A tryptophan, with its broad, flat indole ring, is the most distinctive residue of this binding site. It sits in a helix just ahead of a loop in our target, a DUF3253 domain-containing protein from Cyclobacteriaceae. Every structure and binding outcome here comes from computation, not experiment.

Target sequence: MSISIPSDHPHILADAIMEMCRVKKGESFCPSEVVKWIYPESWYHFMEEVTTEMMKLYQSGKIEVTQNHLPIPMEGIPKGEVRIKAKF

Starting minibinder, 72 residues: MSELEKLKKKKEMVEEEIERARRQLKRMEESGEEDESDSDKFIAELMRKRLEFLEEKLEELERKIEELEKKQ

Backbone model:
Amino acid sequence: MSISIPSDHPHILADAIMEMCRVKKGESFCPSEVVKWIYPESWYHFMEEVTTEMMKLYQSGKIEVTQNHLPIPMEGIPKGEVRIKAKF
Amino acid sequence: MSELEKLKKKKEMVEEEIERARRQLKRMEESGEEDESDSDKFIAELMRKRLEFLEEKLEELERKIEELEKKQ
Repeated sequence: MSISIPSDHPHILADAIMEMCRVKKGESFCPSEVVKWIYPESWYHFMEEVTTEMMKLYQSGKIEVTQNHLPIPMEGIPKGEVRIKAKF
Repeated sequence: MSELEKLKKKKEMVEEEIERARRQLKRMEESGEEDESDSDKFIAELMRKRLEFLEEKLEELERKIEELEKKQ
């Protein structure tokens, strides 16, 4: 068993992404906006974490993620800025 | 840098974020601004949720640090 398996508990940033979906009322946002809200002084240290949680939510069908107005691949880590949007 | 040192550094960052969030929320509660409009109530709710997320993250980091220290 590894301490890096977080599946036992909800991920804080996954919940924060879903809350921002609610706050934005269907408007899109960048993953950086989520970590800038939670960690305004240290947000860049959490960018990898929020991107990981974003991909989990996307792969499970909870959110839409686009780049240049096109859906991103379901696998891999996106290169460059992406937009998150609530799935209606 | 070791995994333990990375976790402790991240814990310090989160502690500083918590302290700032608590001061901000205390100022809002003492001023009564949070109850003046629907917009003010919404902003206060977001700040309380931010603090909840921060406190949960601190607990996670403390658990991970304790686990690594017990493996010695």

The binder meets the target with two helices, the first carrying positions 10 to 20 and the second positions 42 to 57. Each candidate is compared with the parent sequence, the best design so far. Substitutions are always in the binder, and the partners they contact belong to the target.

We begin with R50A and L54F, for which the prediction is greatly weakened binding. Binder Arg50 hydrogen-bonds to the backbone of target Trp37 and Ile38, while Leu54 rests against target Ile38 and Tyr39. Alanine removes reach and phenylalanine adds bulk. No reliable pose emerges, and either could be responsible.

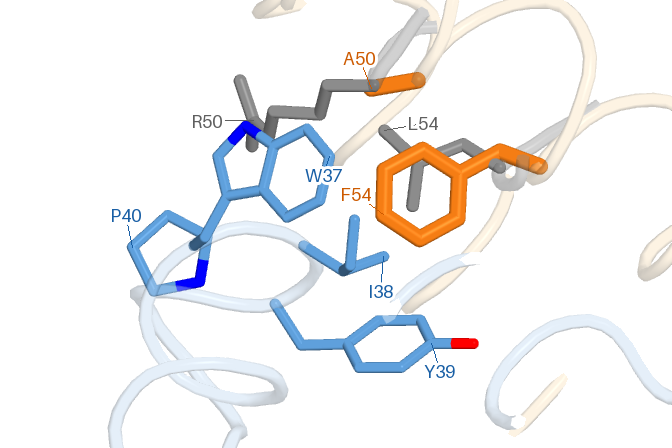
R50A and L54F, overlaid on the parent's pose near target Trp37 to Pro40, with old side chains gray, new ones orange and target residues blue. In every panel, a dashed line is a polar contact in that particular model; the discussion ignores those that don't recur across predictions.

R50W with E60K, compared with the parent sequence, produces far looser predicted binding. A rigid indole may fit poorly where flexible Arg50 lies along target Trp37, Ile38 and Pro40. However, Glu60, which grazes target Ile12, also reverses charge, and there is no dependable model to inspect.

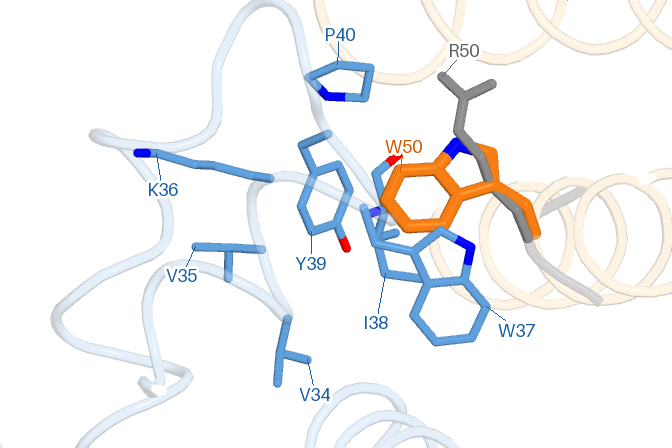
R50W, overlaid on the parent's pose, beside target Val34 to Pro40.

Predicted affinity after E17H and R50H is sharply reduced. Binder Glu17 hydrogen-bonds to the backbone of target Glu41 and Ser42 and to the serine side chain. Histidine may be a poor stand-in at either position, and the complex cannot be modelled with confidence.

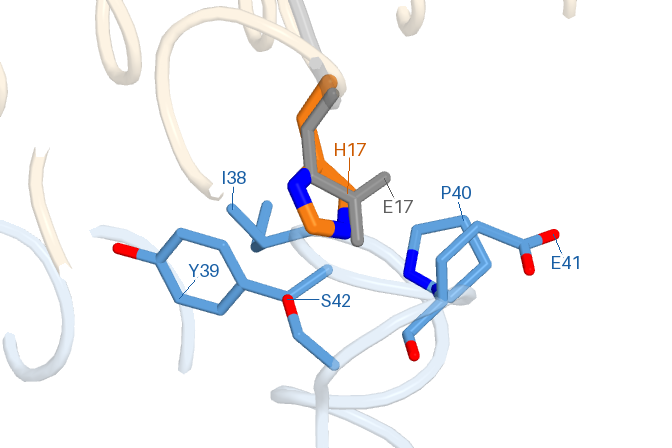
E17H, overlaid on the parent's pose, beside target Ile38 to Ser42.

For E17D alone, the prediction is weakened binding. Aspartate keeps the hydrogen bond to target Ser42 but loses the backbone bonds and the packing along Tyr39, Pro40 and Glu41. The charge is the same, so length appears to matter.

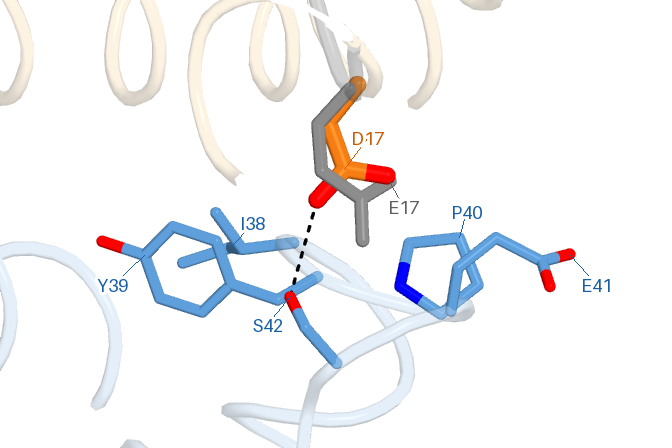
E17D beside target Ile38 to Ser42.

E17Q with L68I produces much looser predicted binding. Glutamine still touches target Tyr39 and bonds to Ser42, but the backbone bonds disappear. A carboxylate accepts hydrogen bonds at both oxygens, which may suit this loop better than an amide. Position 68 has no stable contact either way, though its effect is not isolated.

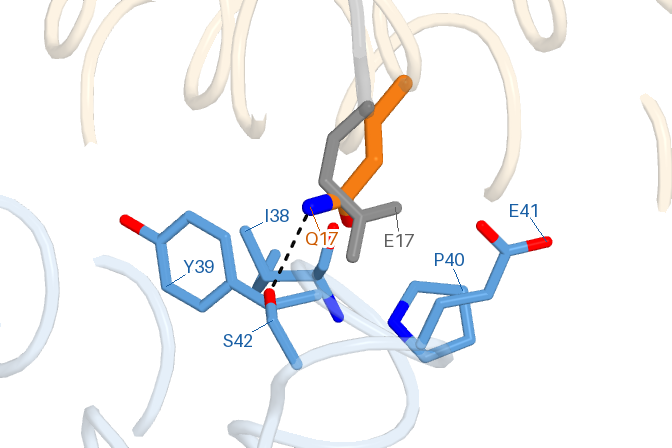
E17Q beside target Ile38 to Ser42.

Modelled affinity after R50W and F53M falls steeply. Binder Phe53 ordinarily spreads across target Ile12, Asp15, Ala16, Trp37 and Ile38, and methionine lacks its flat face. With both positions changed and no trustworthy pose, we cannot apportion the loss.

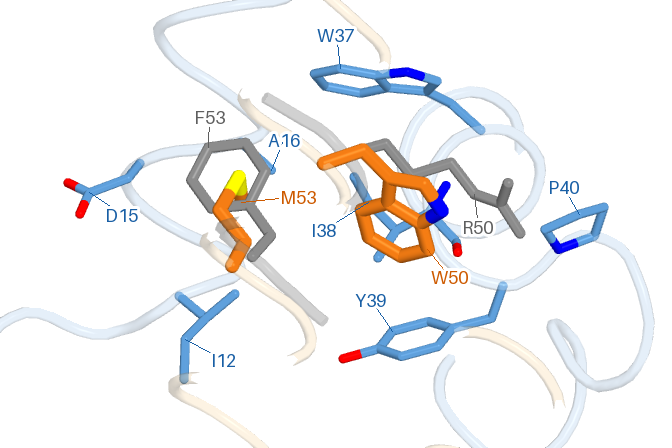
R50W and F53M, overlaid on the parent's pose, near target Ile12, Ala16, Trp37 and Ile38.

For K10Y with M13Q, the prediction is greatly weakened binding. Binder Lys10 lies against target Phe46, and Met13 against Ser42 and His45. Losing a charge and making the methionine site polar could both hurt, but no convincing complex is available to tell us.

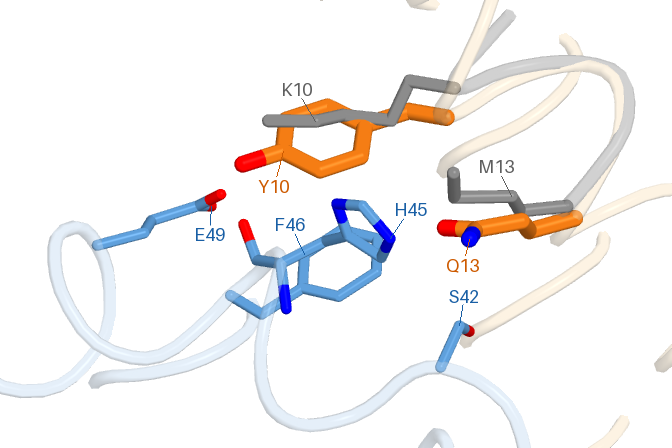
K10Y and M13Q, overlaid on the parent's pose, near target Ser42, His45, Phe46 and Glu49.

K64R produces tighter predicted binding. Neither side chain holds a persistent target contact in this comparison, so the contacts do not explain the gain. This candidate becomes the parent sequence.

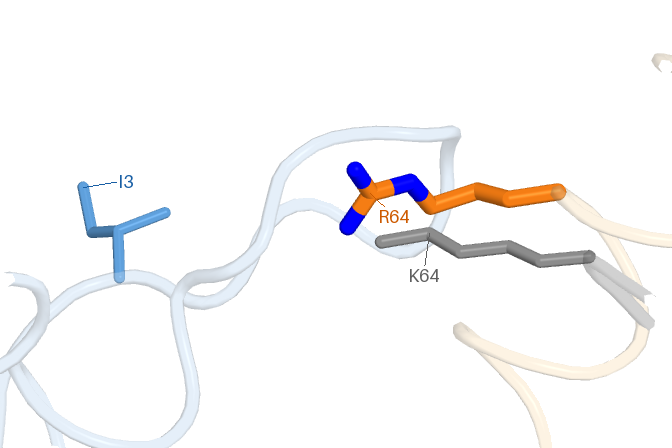
K64R with target Ile3.

Predicted affinity after L7N and R50K is improved. Position 7 stays off the interface. Lys50 gives up arginine's backbone hydrogen bonds but still lies against target Trp37 and Ile38, suggesting that a long, flexible, positive side chain suffices. Neither substitution can take sole credit, and both are carried forward.

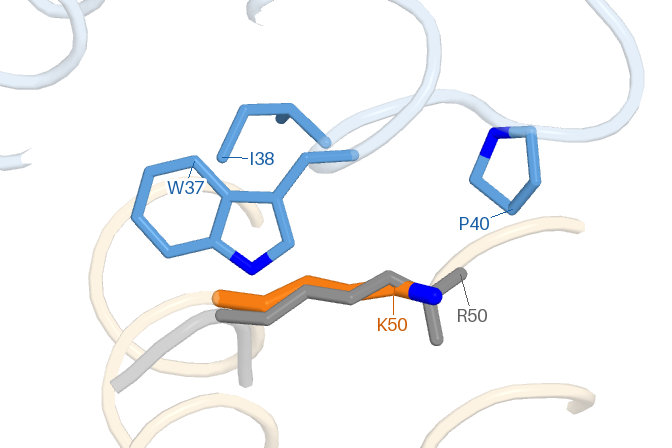
R50K beside target Trp37, Ile38 and Pro40.

For E17D with F53L, the prediction is much weaker binding. The pair shortens the glutamate that grips the target loop and removes the ring that covers target Ala16, Trp37 and Ile38. No reliable pose remains, perhaps because both helices lose their footing.

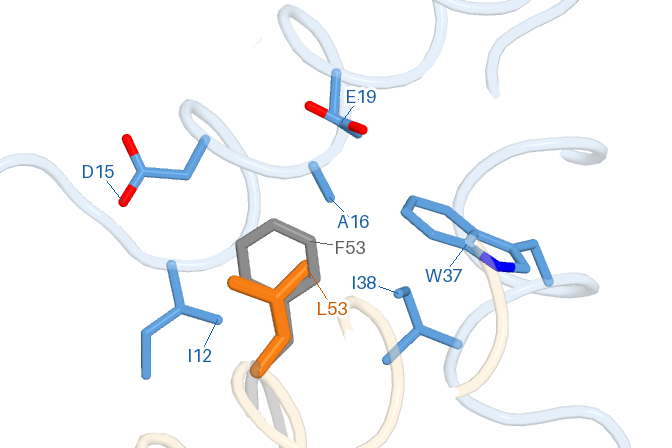
F53L near target Ile12, Asp15, Ala16, Glu19, Trp37 and Ile38.

K10Y with R63I produces far looser modelled binding. In this parent, Lys10 touches target Phe46 and forms a salt bridge with Glu49, whereas tyrosine only brushes His9. Position 63 loses its own faint contact with His9. The binder shifts, drawing Met13 off target Ser42 and His45, possibly because the salt bridge no longer holds it.

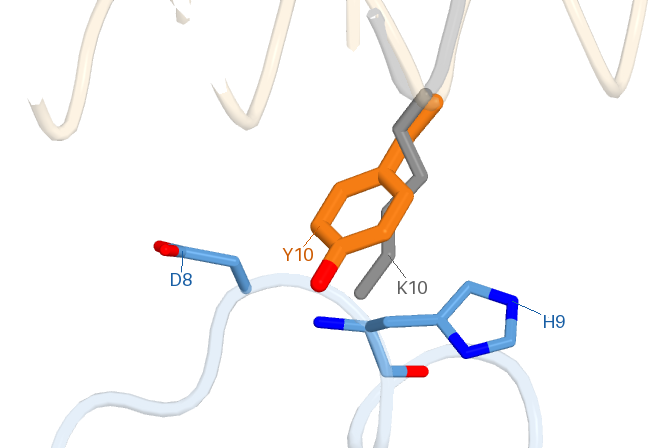
K10Y near target Asp8 and His9, with the old binder overlaid on the new pose.

Predicted affinity after M13A is greatly reduced. Methionine reaches target Ser42 and His45, while alanine scarcely meets Ser42. This lone substitution suggests that the long nonpolar side chain fills useful space.

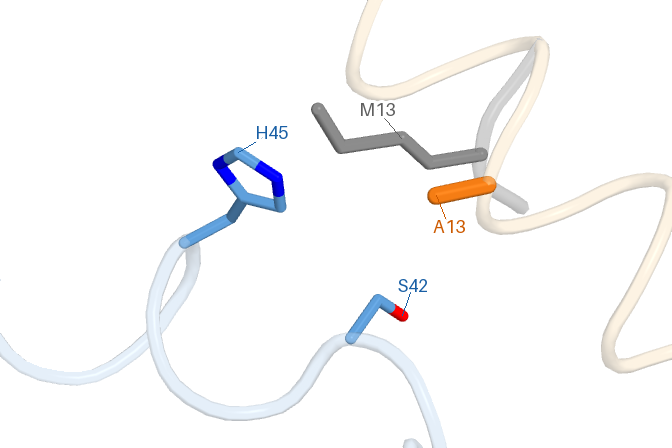
M13A beside target Ser42 and His45.

For F53V, the prediction is greatly weakened binding. Valine retains target Ile12 and Ile38 but loses Asp15, Ala16, Glu19 and Trp37. Being hydrophobic is apparently not enough, since spanning this patch takes breadth.

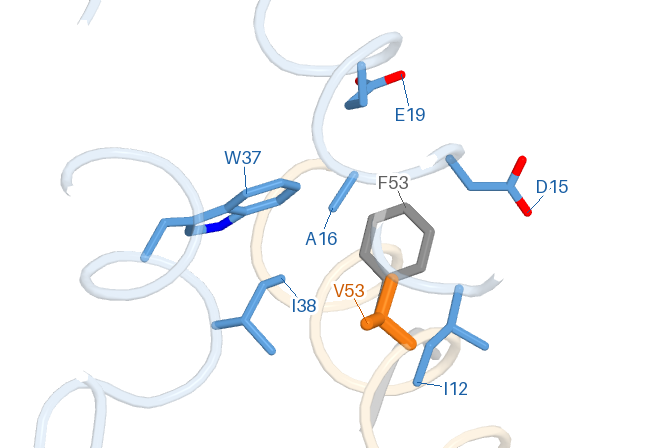
F53V near target Ile12, Asp15, Ala16, Glu19, Trp37 and Ile38.

M13A with K57N produces looser predicted binding. Alanine again leaves target His45 uncovered. Asn57 keeps lysine's contact with target Ile12 but trades a salt bridge to Glu49 for a hydrogen bond to Tyr39. The loss is milder than with M13A alone, hinting that asparagine compensates in part.

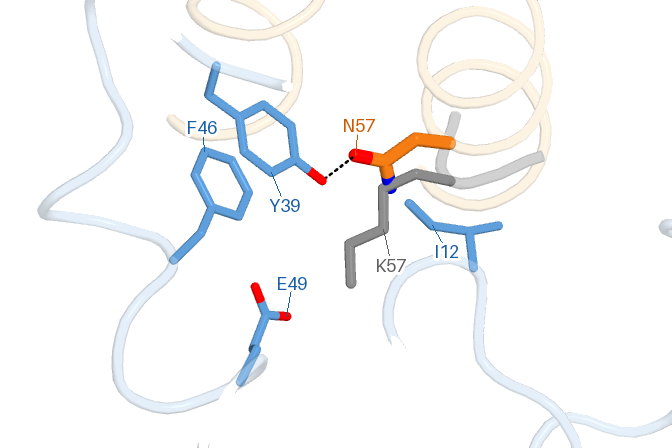
K57N near target Ile12, Tyr39, Phe46 and Glu49.

Modelled affinity after M13G and E17D drops sharply. Glycine hardly touches the target loop. Asp17 does pack along it this time, but misses the Ser42 backbone and sits near the like charge of target Glu41, as does binder Glu16. Lys10 also loses its salt bridge. Repulsion may compound the lost packing.

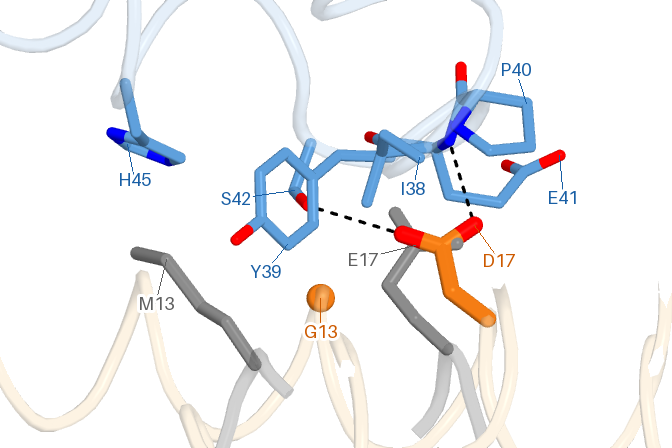
M13G and E17D beside target Ile38 to Ser42 and His45.

For L46H, the prediction is essentially unchanged binding. Leucine touches target Val23, whereas histidine packs and hydrogen-bonds with Trp37, and binder Phe53 loses touch with target Glu19. The exchange seems to break even, and the parent keeps leucine.

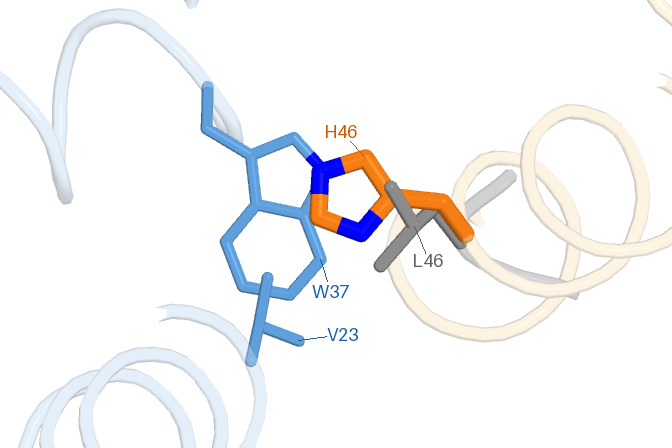
L46H with target Val23 and Trp37.

E56D with K57T produces tighter predicted binding. Binder Glu56 sits near the negative charge of target Asp15, while the shorter aspartate rests on Ile12 without that repulsion. Thr57 gives up lysine's Ile12 contact and Glu49 salt bridge, but hydrogen-bonds to target Tyr39 and nestles against Tyr39 and Phe46. Binder Lys10 also gains a bond to the target His45 backbone, and Val14 reaches Phe46. Either substitution could drive the gain, and both enter the parent sequence.

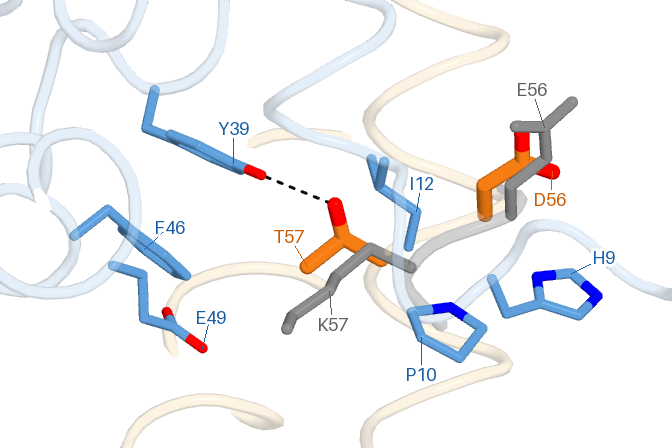
E56D and K57T near target Ile12, Tyr39, Phe46 and Glu49.

Predicted affinity after M13G is reduced. Contact with target Ser42 and His45 vanishes, along with the hydrogen bonds from binder Lys10 to His45 and Glu17 to Ser42. Methionine thus seems to steady its neighbours, although glycine may also loosen the helix. The parent stands.

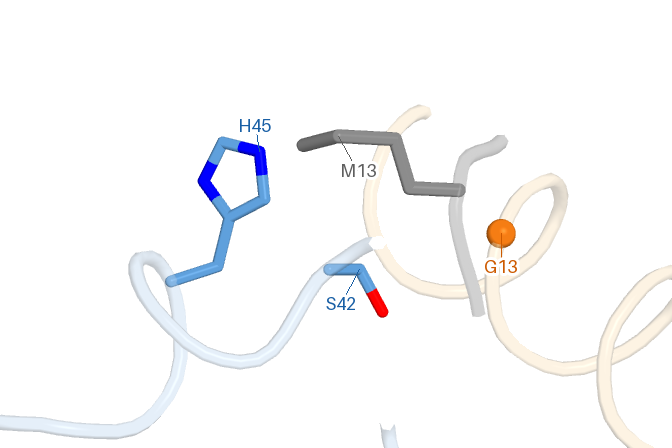
M13G beside target Ser42 and His45.

The best design overall carries L7N, R50K, E56D, K57T and K64R, and is predicted to bind far better than the start. Its confidently modelled interface includes salt bridges from binder Arg64 to target Glu49 and from binder Glu45 to target Arg22.

Final sequence: MSELEKNKKKKEMVEEEIERARRQLKRMEESGEEDESDSDKFIAELMRKKLEFLEDTLEELERRIEELEKKQ

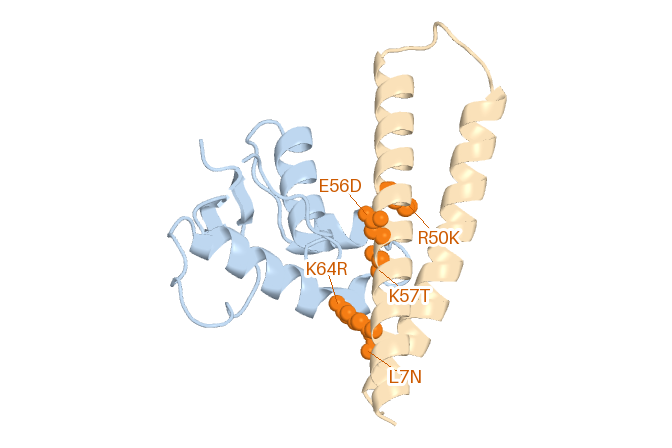
The final complex, with the target pale blue, the binder pale orange and side chains that differ from the start as orange spheres.

What does this target want? On the binder's first helix, the predictions favor glutamate at 17 to bond with the target's Glu41 and Ser42 backbone, and methionine at 13 to cover Ser42 and His45. Lysine at 10 suits target His45, Phe46 and Glu49.

On the second helix, they favor a broad phenylalanine at 53 over target Ala16, Trp37 and Ile38, with a flexible, positive residue such as lysine at 50. They also favor a small hydrogen-bonding residue at 57 facing target Tyr39, paired with aspartate at 56, and arginine at 64. Position 46 tolerates leucine or histidine.

The predictions argue against shrinking positions 13 or 53 and against shortening or neutralizing Glu17. With less certainty, since these changes never come alone, they also discourage tyrosine at 10, alanine or rings at 50, and acids crowded against target Asp15 or Glu41.